# Substitutions in a nanobody against a DUF2577 domain-containing protein

Target, a DUF2577 domain-containing protein: MSLIDLIKTVAVKAVEATNPVNVLFGTVVSESPLAIQIHQRLKLTEEFLVVTEQAEQANLKGGDKVILLRVQGGQQFVVLDKVVK

Starting nanobody (VHH), numbered sequentially along the chain: QVKLEESGGGLVQAGGSLRLSCAASERSLSRYNMAWFRQAPGAEREFVAVITPRRQSAYYADSVKGRFTISRDNAKVTVYLQMNNLKREDTAVYFCAVLRGPFYSEDPSEVEYWGQGTQVTVSS

Predicted structure:
Amino acid sequence: MSLIDLIKTVAVKAVEATNPVNVLFGTVVSESPLAIQIHQRLKLTEEFLVVTEQAEQANLKGGDKVILLRVQGGQQFVVLDKVVK
Amino acid sequence: QVKLEESGGGLVQAGGSLRLSCAASERSLSRYNMAWFRQAPGAEREFVAVITPRRQSAYYADSVKGRFTISRDNAKVTVYLQMNNLKREDTAVYFCAVLRGPFYSEDPSEVEYWGQGTQVTVSS
């Protein structure tokens, strides 16, 4: 591994440790209170979700797929909208 | 050193009620999802309920929904489980649990800290 390759690797890992903005997909597993499963074992609770007006108007139901944005730091997730495909 | 201390367990007749408490040793735990799990003899630990720190939104296993209520008092760093209309199937050791991050899980392997447990026995 060259010195340049090592520097690039350290830089990428440093950025990833900040939990940058990322796109996620999830499935609604509870409607009230809202919970969204993003992994087989991991469910986001309502307190950490920021629901857009558009997503609220979609009347999310169990089994619906949604698109999410992870906010920098990984402690808030924006529910953008229901995914119909 | 994190300690979770459960209390309120005991023997109760079917149809009766109990209230469990779990006091946490660290004030910082008031910021985390807190949960109850239970374990019947010869069974795996089973999720019961979870409550979020600020909004106190509660999520329940289907088997207890409508009969159990989880609540918390963040000033005392204490979580409660009010158990009503108890059935023989509710007999188990009940464990307080702490989950970190924005998640909860019904899988016991995702629990950060466990309490020692308190026995609940429901008789006919």
């Amino acid at each position: 591994m060259s010195l340049i390759d090592l520097i690039k690797t350290v830089a990428v890992k440093a950025v990833e440790a900040t939990n940058p903005v990322n796109v996620l997909f999830g499935t609604v597993v509870s409607e009230s209170p809202l919970a969204i499963q993003i992994h087989q074992r991991l469910k986001l609770t309502e307190e950490f979700l920021v629901v857009t007006e558009q997503a609220e108007q979609a009347n999310l139901k169990g089994g619906d797929k949604v698109i999410l944005l992870r906010v920098q730091g990984g402690q808030q997730f924006v529910v953008l909208d229901k995914v119909v495909k | 050193q994190v300690k979770l201390e459960e209390s309120g367990g005991g023997l109760v007749q079917a149809g009766g009620s109990l209230r469990l408490s779990c006091a946490a040793s660290e004030r910082s735990l008031s910021r985390y999802n807190m949960a109850w799990f239970r374990q019947a003899p010869g069974a795996e630990r089973e999720f019961v309920a979870v409550i979020t720190p600020r909004r106190q939104s509660a999520y329940y296993a289907d088997s207890v929904k409508g009969r159990f209520t989880i609540s918390r008092d963040n000033a005392k760093v204490t979580v409660y489980l009010q158990m009503n209309n108890l059935k023989r199937e509710d007999t188990a050791v009940y464990f307080c649990a702490v989950l970190r991050g924005p998640f909860y899980s019904e899988d016991p392997s995702e629990v950060e800290y466990w309490g020692q447990g308190t026995q609940v026995t429901v008789s006919s």

All structures and effects were computed by prediction, and none was measured.

Candidate 1. Arg54Trp replaced a CDR2 arginine that lay against target Glu47 and hydrogen-bonded to it through its own backbone. With the tryptophan introduced, the predicted affinity fell, and the starting design was kept. The binder could not be placed reliably on the target, possibly because a bulky ring is hard to fit beside the charged glutamate.

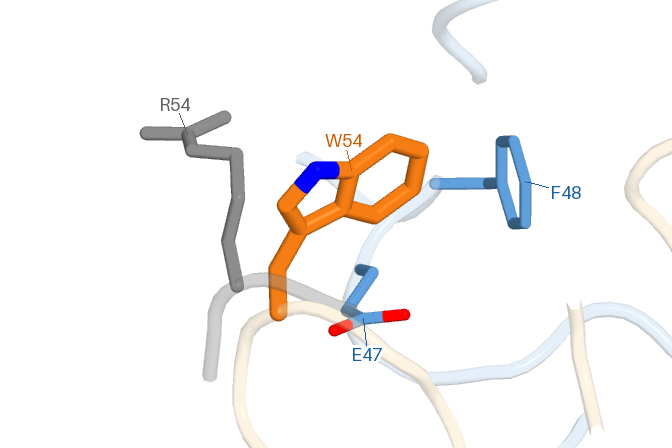
Arg54Trp near target Glu47 and Phe48, with the old side chain in gray, the new one in orange and target residues in blue. Dashes in these pictures mark polar contacts in a single prediction; the text counts only contacts that most of the models share.

Candidate 2. Phe103Ala removed a CDR3 ring that touched target Ile38, Leu42, Lys43 and Leu44. The binder carrying it was predicted to outperform the starting design and became the best design so far. Alanine still reached both leucines, and binder Pro102 gained a backbone hydrogen bond to target Thr45. The smaller side chain probably let the loop settle better along the target strand.

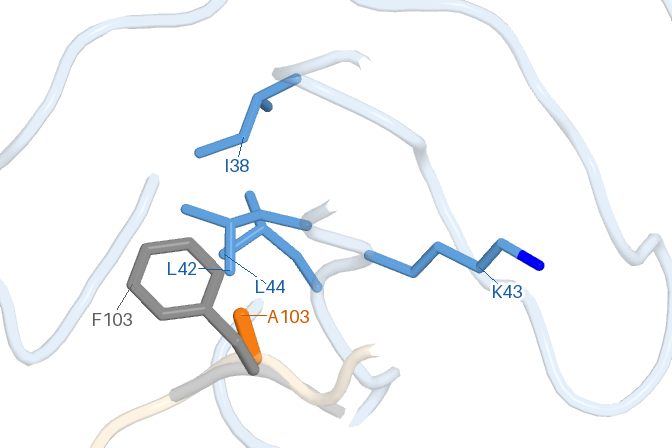
Phe103Ala with target Ile38, Leu42, Lys43 and Leu44.

Candidate 3. Arg55Lys + Leu99Gln + Gly101Pro changed a CDR2 arginine contacting target Glu47, a CDR3 leucine with no stable partner, and a CDR3 glycine that grazed target Phe48. When assessed, this binder surpassed the best design so far in predicted binding, and all three substitutions were carried forward. Lys55 kept the arginine's contacts, Gln99 stayed unengaged, and Pro101 rested on Phe48. Binder Arg54 gained a hydrogen bond to the Glu47 backbone and Ala103 reached target Lys43, while binder Thr52 and Pro53 eased off Glu47. Proline may have added nonpolar contact and stiffened the loop, but its share was not isolated.

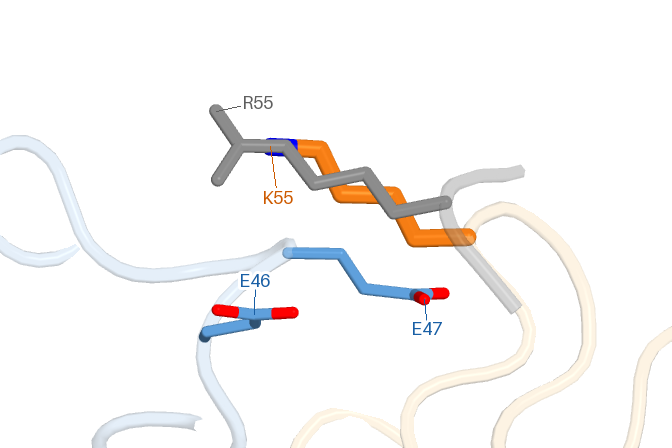
Arg55Lys with target Glu46 and Glu47.

Candidate 4. Glu110Arg reversed the charge of a CDR3 residue that formed a salt bridge with target Arg41. The binder ended up with worse predicted binding, so the glutamate stayed. Arg110 touched target Leu42 instead, and binder Arg54 lost its bond to the backbone of target Glu47. Replacing an attractive charge pair with two positive charges was the likely cost.

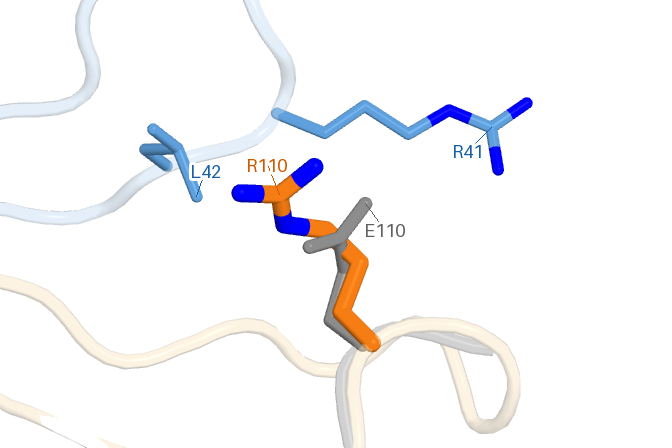
Glu110Arg with target Arg41 and Leu42.

Candidate 5. Ser105Asn enlarged a CDR3 serine that hydrogen-bonded to the backbone of target Arg41. The variant was predicted to bind much less strongly than the best design so far and was dropped. Asparagine touched target Arg41 and Leu42 without making that bond. Binder Glu110 no longer packed against Arg41, and binder Arg54 lost its bond to the target Glu47 backbone. The short hydroxyl side chain apparently suited a spacing that the longer amide did not.

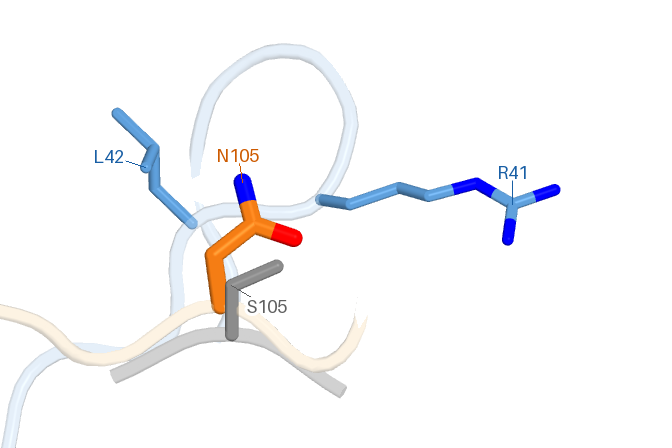
Ser105Asn with target Arg41 and Leu42.

Candidate 6. Ser30Thr + Pro101Leu altered a CDR1 serine with no lasting target contact and the CDR3 proline on target Phe48. With the pair introduced, the computed affinity fell, and neither was kept. Leucine still met Phe48, but binder Pro102 lost target Leu44, and binder Arg54 lost its bond to the target Glu47 backbone. Pro101 may have helped to position its neighbor, although an effect of Thr30 could not be excluded.

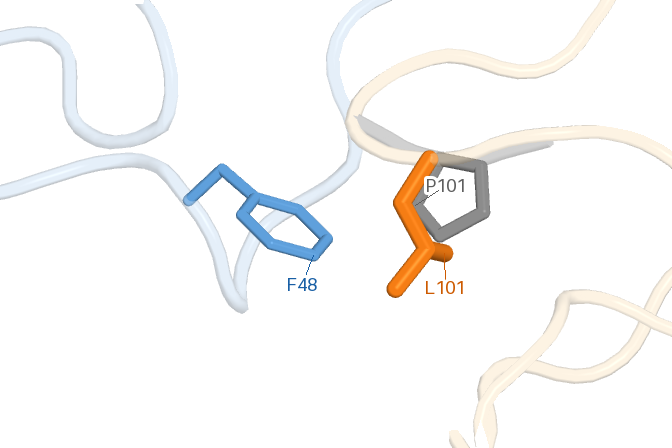
Pro101Leu with target Phe48.

Candidate 7. Tyr59Asp + Pro101Val + Glu106Gln changed two loops. In CDR2, Tyr59 covered target Ser30, Pro33, Leu34, Ala35 and Thr45 and hydrogen-bonded to the backbones of Leu34 and Glu46. In CDR3, Pro101 touched target Phe48 and Glu106 formed a salt bridge with target Lys43. The resulting binder was predicted to fall far short of the best design so far and was discarded. No dependable binding arrangement emerged. Losing the broad tyrosine contact was a plausible cause, but it could not be separated from the other changes.

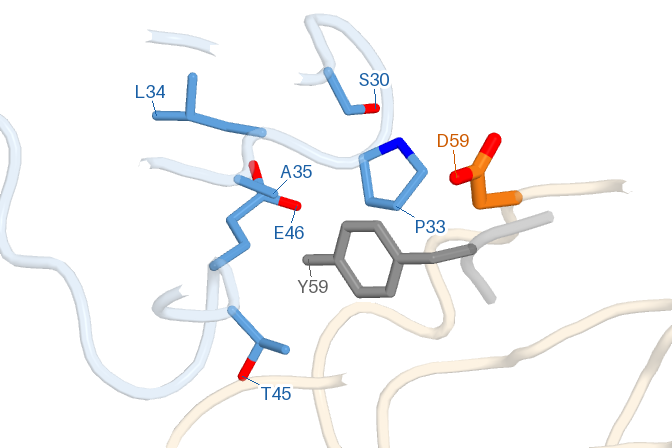
Tyr59Asp with target Ser30, Pro33, Leu34, Ala35, Thr45 and Glu46.

Candidate 8. Arg54Ser shortened the CDR2 arginine that lay against target Glu47 and bonded to it through both backbone and side chain. On assessment, predicted binding was about level with the best design so far, and arginine was retained. Serine made its own hydrogen bond to Glu47, and binder Thr52 regained its packing there. A positive charge thus seemed dispensable at this position, where a small polar residue was tolerated better than tryptophan.

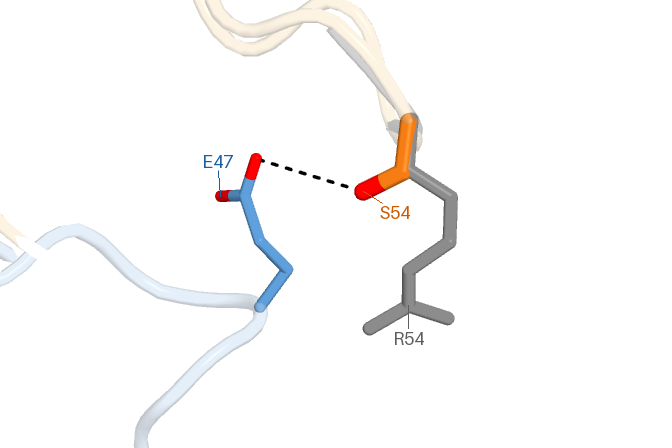
Arg54Ser with target Glu47.

Candidate 9. Pro53Glu + Asp107Phe replaced a CDR2 proline that only brushed target Glu47 and a CDR3 aspartate lying against target Arg41. The binder ended up binding better in the prediction, and both substitutions entered the best design so far. Glu53 remained marginal, while Phe107 packed against Arg41. Binder Thr52 regained packing with Glu47, whereas the backbones of binder Arg54 and Lys55 lost their bonds to it. An aromatic face can interact favorably with arginine's flat, charged end, which may explain the gain, though neither substitution was tested alone.

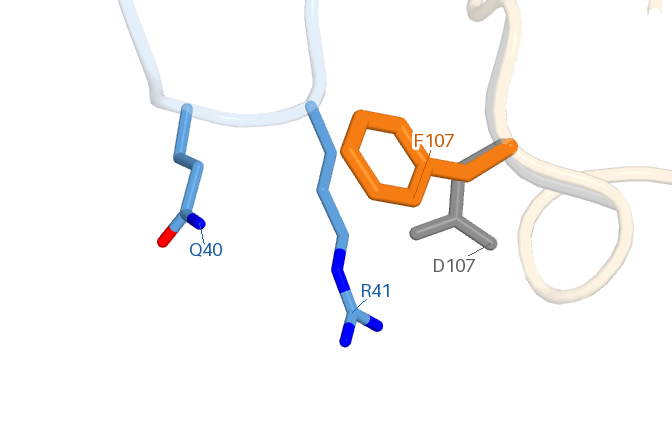
Asp107Phe with target Gln40 and Arg41.

Candidate 10. Thr52Ile + Lys55Tyr + Pro101Ile made three positions more hydrophobic. In CDR2, Thr52 touched target Thr45 and hydrogen-bonded to Glu47, and Lys55 lay against target Glu46 and Glu47; in CDR3, Pro101 met target Phe48. The variant was predicted to bind far less strongly and was set aside. Its placement was too uncertain to assign contacts. Removing a hydroxyl and a positive charge beside two glutamates may have contributed, as may freeing the loop from its proline.

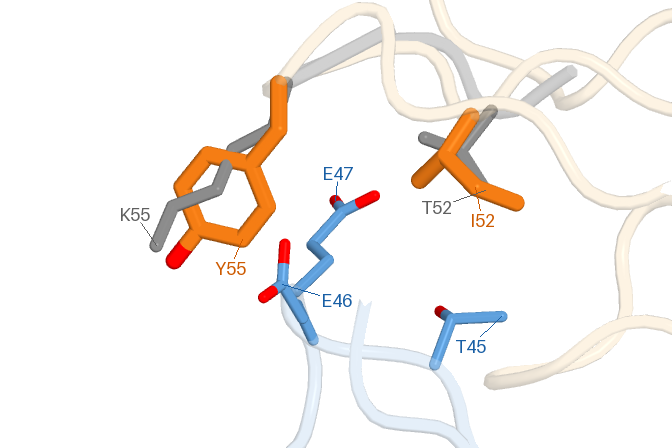
Thr52Ile + Lys55Tyr with target Thr45, Glu46 and Glu47.

Candidate 11. Lys55Leu + Ser57Asp + Tyr104Leu replaced the lysine beside target Glu46 and Glu47, a CDR2 serine that touched target Pro33 and bonded to Glu46, and a CDR3 tyrosine lying across target Lys43 and Thr45. With these introduced, the predicted affinity fell sharply, and none was retained. No reliable complex was obtained. Aspartate would be expected to repel Glu46, especially with the lysine gone, and the missing aromatic ring was another possible cause.

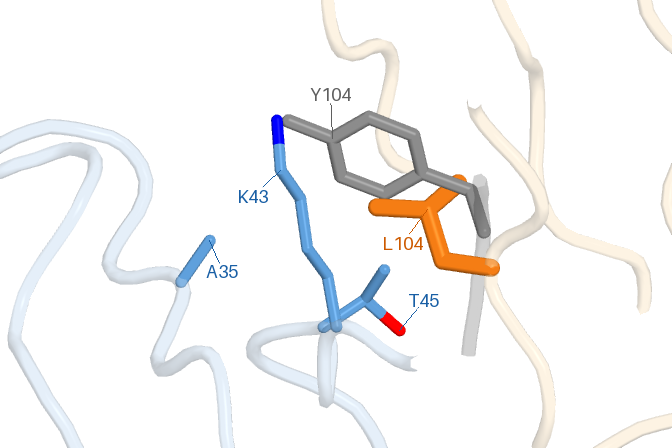
Tyr104Leu with target Ala35, Lys43 and Thr45.

Candidate 12. Ser57Met + Ser105Gln lengthened two serines, one in CDR2 bonded to target Glu46 and one in CDR3 bonded to the backbone of target Arg41. The binder carrying both greatly underperformed the best design so far in modelled binding and was dropped. It had no well-defined position on the target. As with Ser105Asn, longer side chains probably fitted poorly where serine had made a close hydrogen bond, though either substitution could have been responsible.

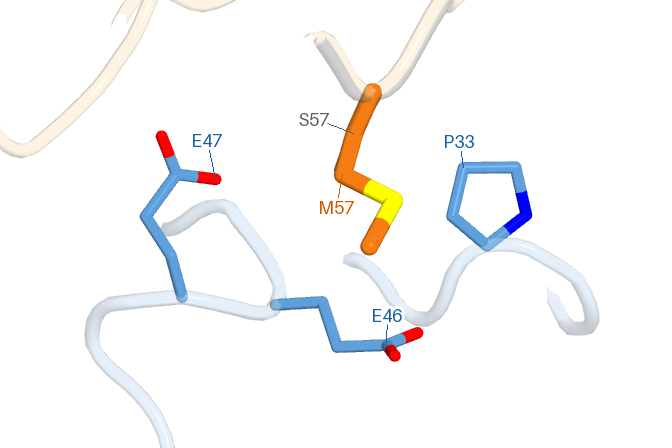
Ser57Met with target Pro33, Glu46 and Glu47.

Candidate 13. Glu106Tyr + Ser109Trp replaced the CDR3 glutamate paired with target Lys43 and a nearby serine that hydrogen-bonded to target Arg41. When assessed, the binder was predicted to perform far below the best design so far and was not kept. Tyr106 touched Lys43 and Trp109 touched Arg41, but the salt bridge and hydrogen bond were gone. Aromatic contact with these basic residues apparently did not make up for the polar interactions removed.

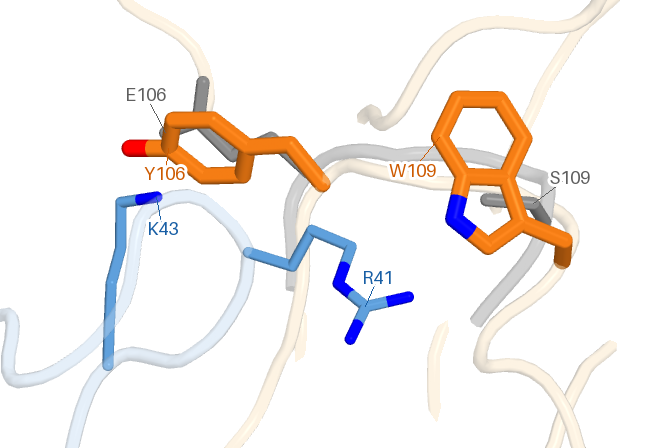
Glu106Tyr + Ser109Trp with target Arg41 and Lys43.

Candidate 14. Arg54Gly + Ser57Gly + Pro102Leu removed CDR2 side chains bonded to target Glu47 and Glu46, respectively, and changed a central CDR3 proline. That proline sat against target Leu44, Phe48 and Phe77 and shared a backbone hydrogen bond with target Thr45. The binder ended up with far weaker predicted binding and was discarded. Its contacts could not be established. Two glycines may have loosened CDR2, and leucine may have fitted the hydrophobic patch less well than the compact ring.

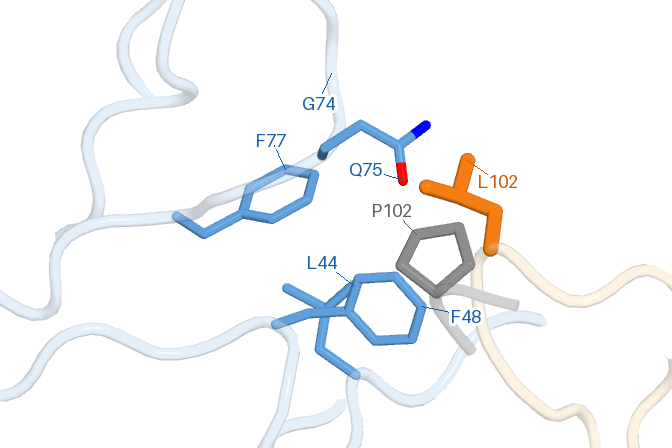
Pro102Leu with target Leu44, Phe48, Gly74, Gln75 and Phe77.

Candidate 15. Phe107Tyr added a hydroxyl to the CDR3 ring resting on target Arg41. The variant was predicted to bind about as strongly as the best design so far, and phenylalanine stayed. Tyrosine kept the same contact without adding a hydrogen bond, suggesting that the shared ring supplied the interaction.

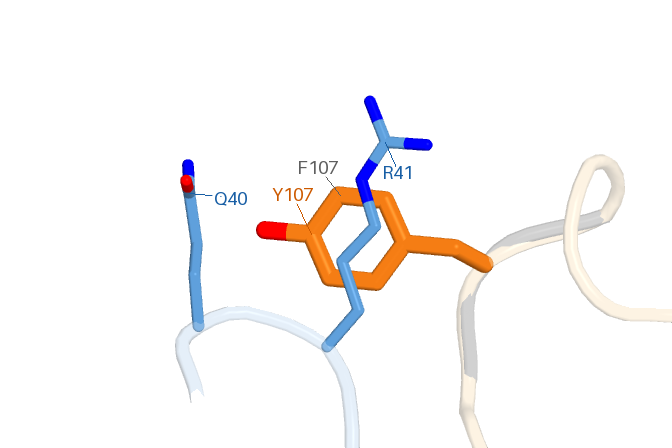
Phe107Tyr with target Gln40 and Arg41.

Candidate 16. Tyr104Leu, now alone, replaced the CDR3 tyrosine that covered target Lys43 and Thr45 and paired backbone to backbone with Lys43. With leucine introduced, the computed affinity dropped steeply, and tyrosine was retained. No trustworthy placement was found. Leucine can make the same backbone bond, so the loss probably arose from the side chain, whose flat ring may have steadied the loop on the strand. This substitution alone could have accounted for the result of candidate 11.

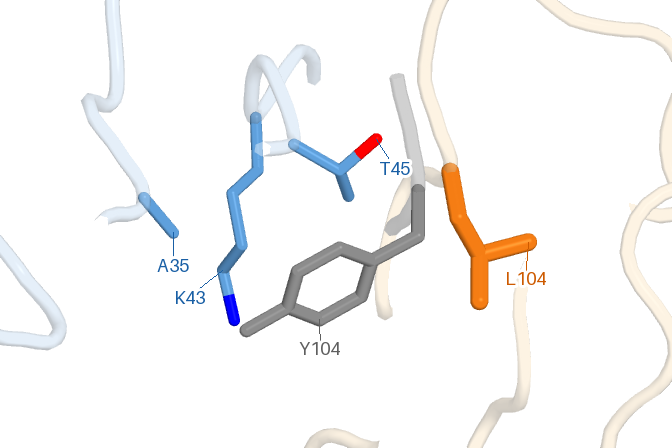
Tyr104Leu with target Ala35, Lys43 and Thr45.

Candidate 17. Ser109Gly removed the CDR3 hydroxyl that bonded to target Arg41. The binder carrying it roughly matched the best design so far in predicted binding, and serine was kept. Glycine made no persistent target contact, so the bond appeared to contribute little. By inference, candidate 13 had suffered more from replacing Glu106 or from the bulk of Trp109.

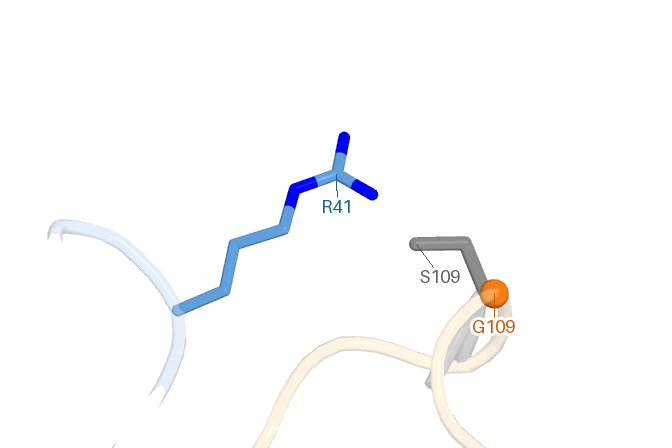
Ser109Gly with target Arg41.

Candidate 18. Arg54Glu + Pro102Val changed the CDR2 arginine bonded to the backbone of target Glu47 and the CDR3 proline on target Leu44, Phe48 and Phe77. On assessment, predicted binding was far poorer than for the best design so far, and the pair was dropped. Glu54 scarcely reached Glu47, although binder Lys55 regained a backbone bond to it. Val102 kept the bonds to target Thr45 and touched Phe48 and Gln75, but lost Leu44 and Phe77; binder Ala103 also lost target Lys43. Charge repulsion and poorer hydrophobic packing were both plausible causes.

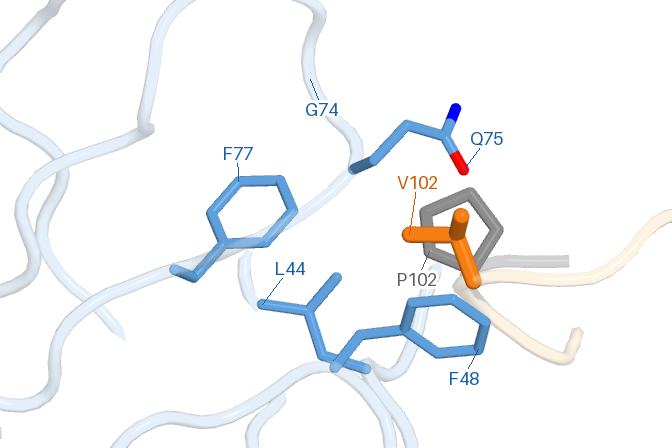
Pro102Val with target Leu44, Phe48, Gly74, Gln75 and Phe77.

Candidate 19. Tyr104Trp + Phe107Gln replaced two CDR3 rings, the first on target Lys43 and Thr45 and the second on target Arg41. The variant was predicted to bind much less strongly and was not adopted. Trp104 kept the tyrosine's contacts and added target Ala35, and Gln107 still touched Arg41. Binder Ser109 lost its bond to Arg41, but that bond had seemed dispensable, so the contacts did not explain so large a decline.

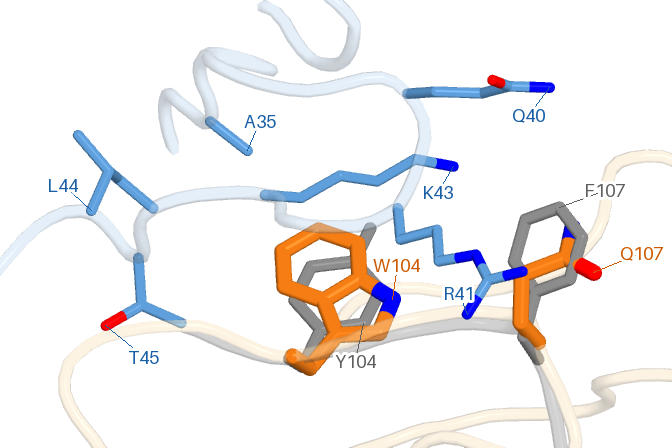
Tyr104Trp + Phe107Gln with target Ala35, Gln40, Arg41, Lys43, Leu44 and Thr45.

The best design overall was candidate 9, which carried Pro53Glu + Arg55Lys + Leu99Gln + Gly101Pro + Phe103Ala + Asp107Phe. It was predicted to bind far better than the starting nanobody, and its interface was modelled with confidence.

Final sequence: QVKLEESGGGLVQAGGSLRLSCAASERSLSRYNMAWFRQAPGAEREFVAVITERKQSAYYADSVKGRFTISRDNAKVTVYLQMNNLKREDTAVYFCAVQRPPAYSEFPSEVEYWGQGTQVTVSS

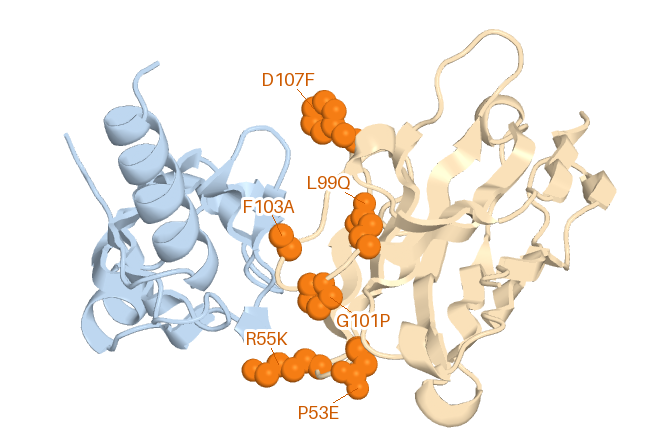
The whole final complex, with the target in pale blue, the binder in pale orange and side chains that differ from the start as orange spheres.

The predictions favored a binder whose CDR3 lay closely along target residues Arg41 to Thr45, held by backbone hydrogen bonds from binder positions 102 and 104. Single substitutions supported a small alanine at 103, tyrosine over leucine at 104, a short hydrogen-bonding serine at 105, and glutamate over arginine at 110, facing target Arg41. Combined substitutions suggested, less firmly, prolines at 101 and 102 for the target's hydrophobic patch of Leu44, Phe48 and Phe77, glutamate at 106 for target Lys43, and an aromatic ring at 107, where phenylalanine and tyrosine served about equally.

In CDR2, the favored designs kept small hydroxyl residues at 52 and 57 and a basic residue at 55 near target Glu46 and Glu47, with Tyr59 spread over the surface around target Pro33, although none of these positions was varied alone. Serine at binder position 54 and glycine at 109 were tolerated. The predictions argued against tryptophan at 54, longer side chains in place of Ser105 and probably Ser57, like charges facing each other, and giving up the CDR3 prolines, Tyr104 or the salt bridges.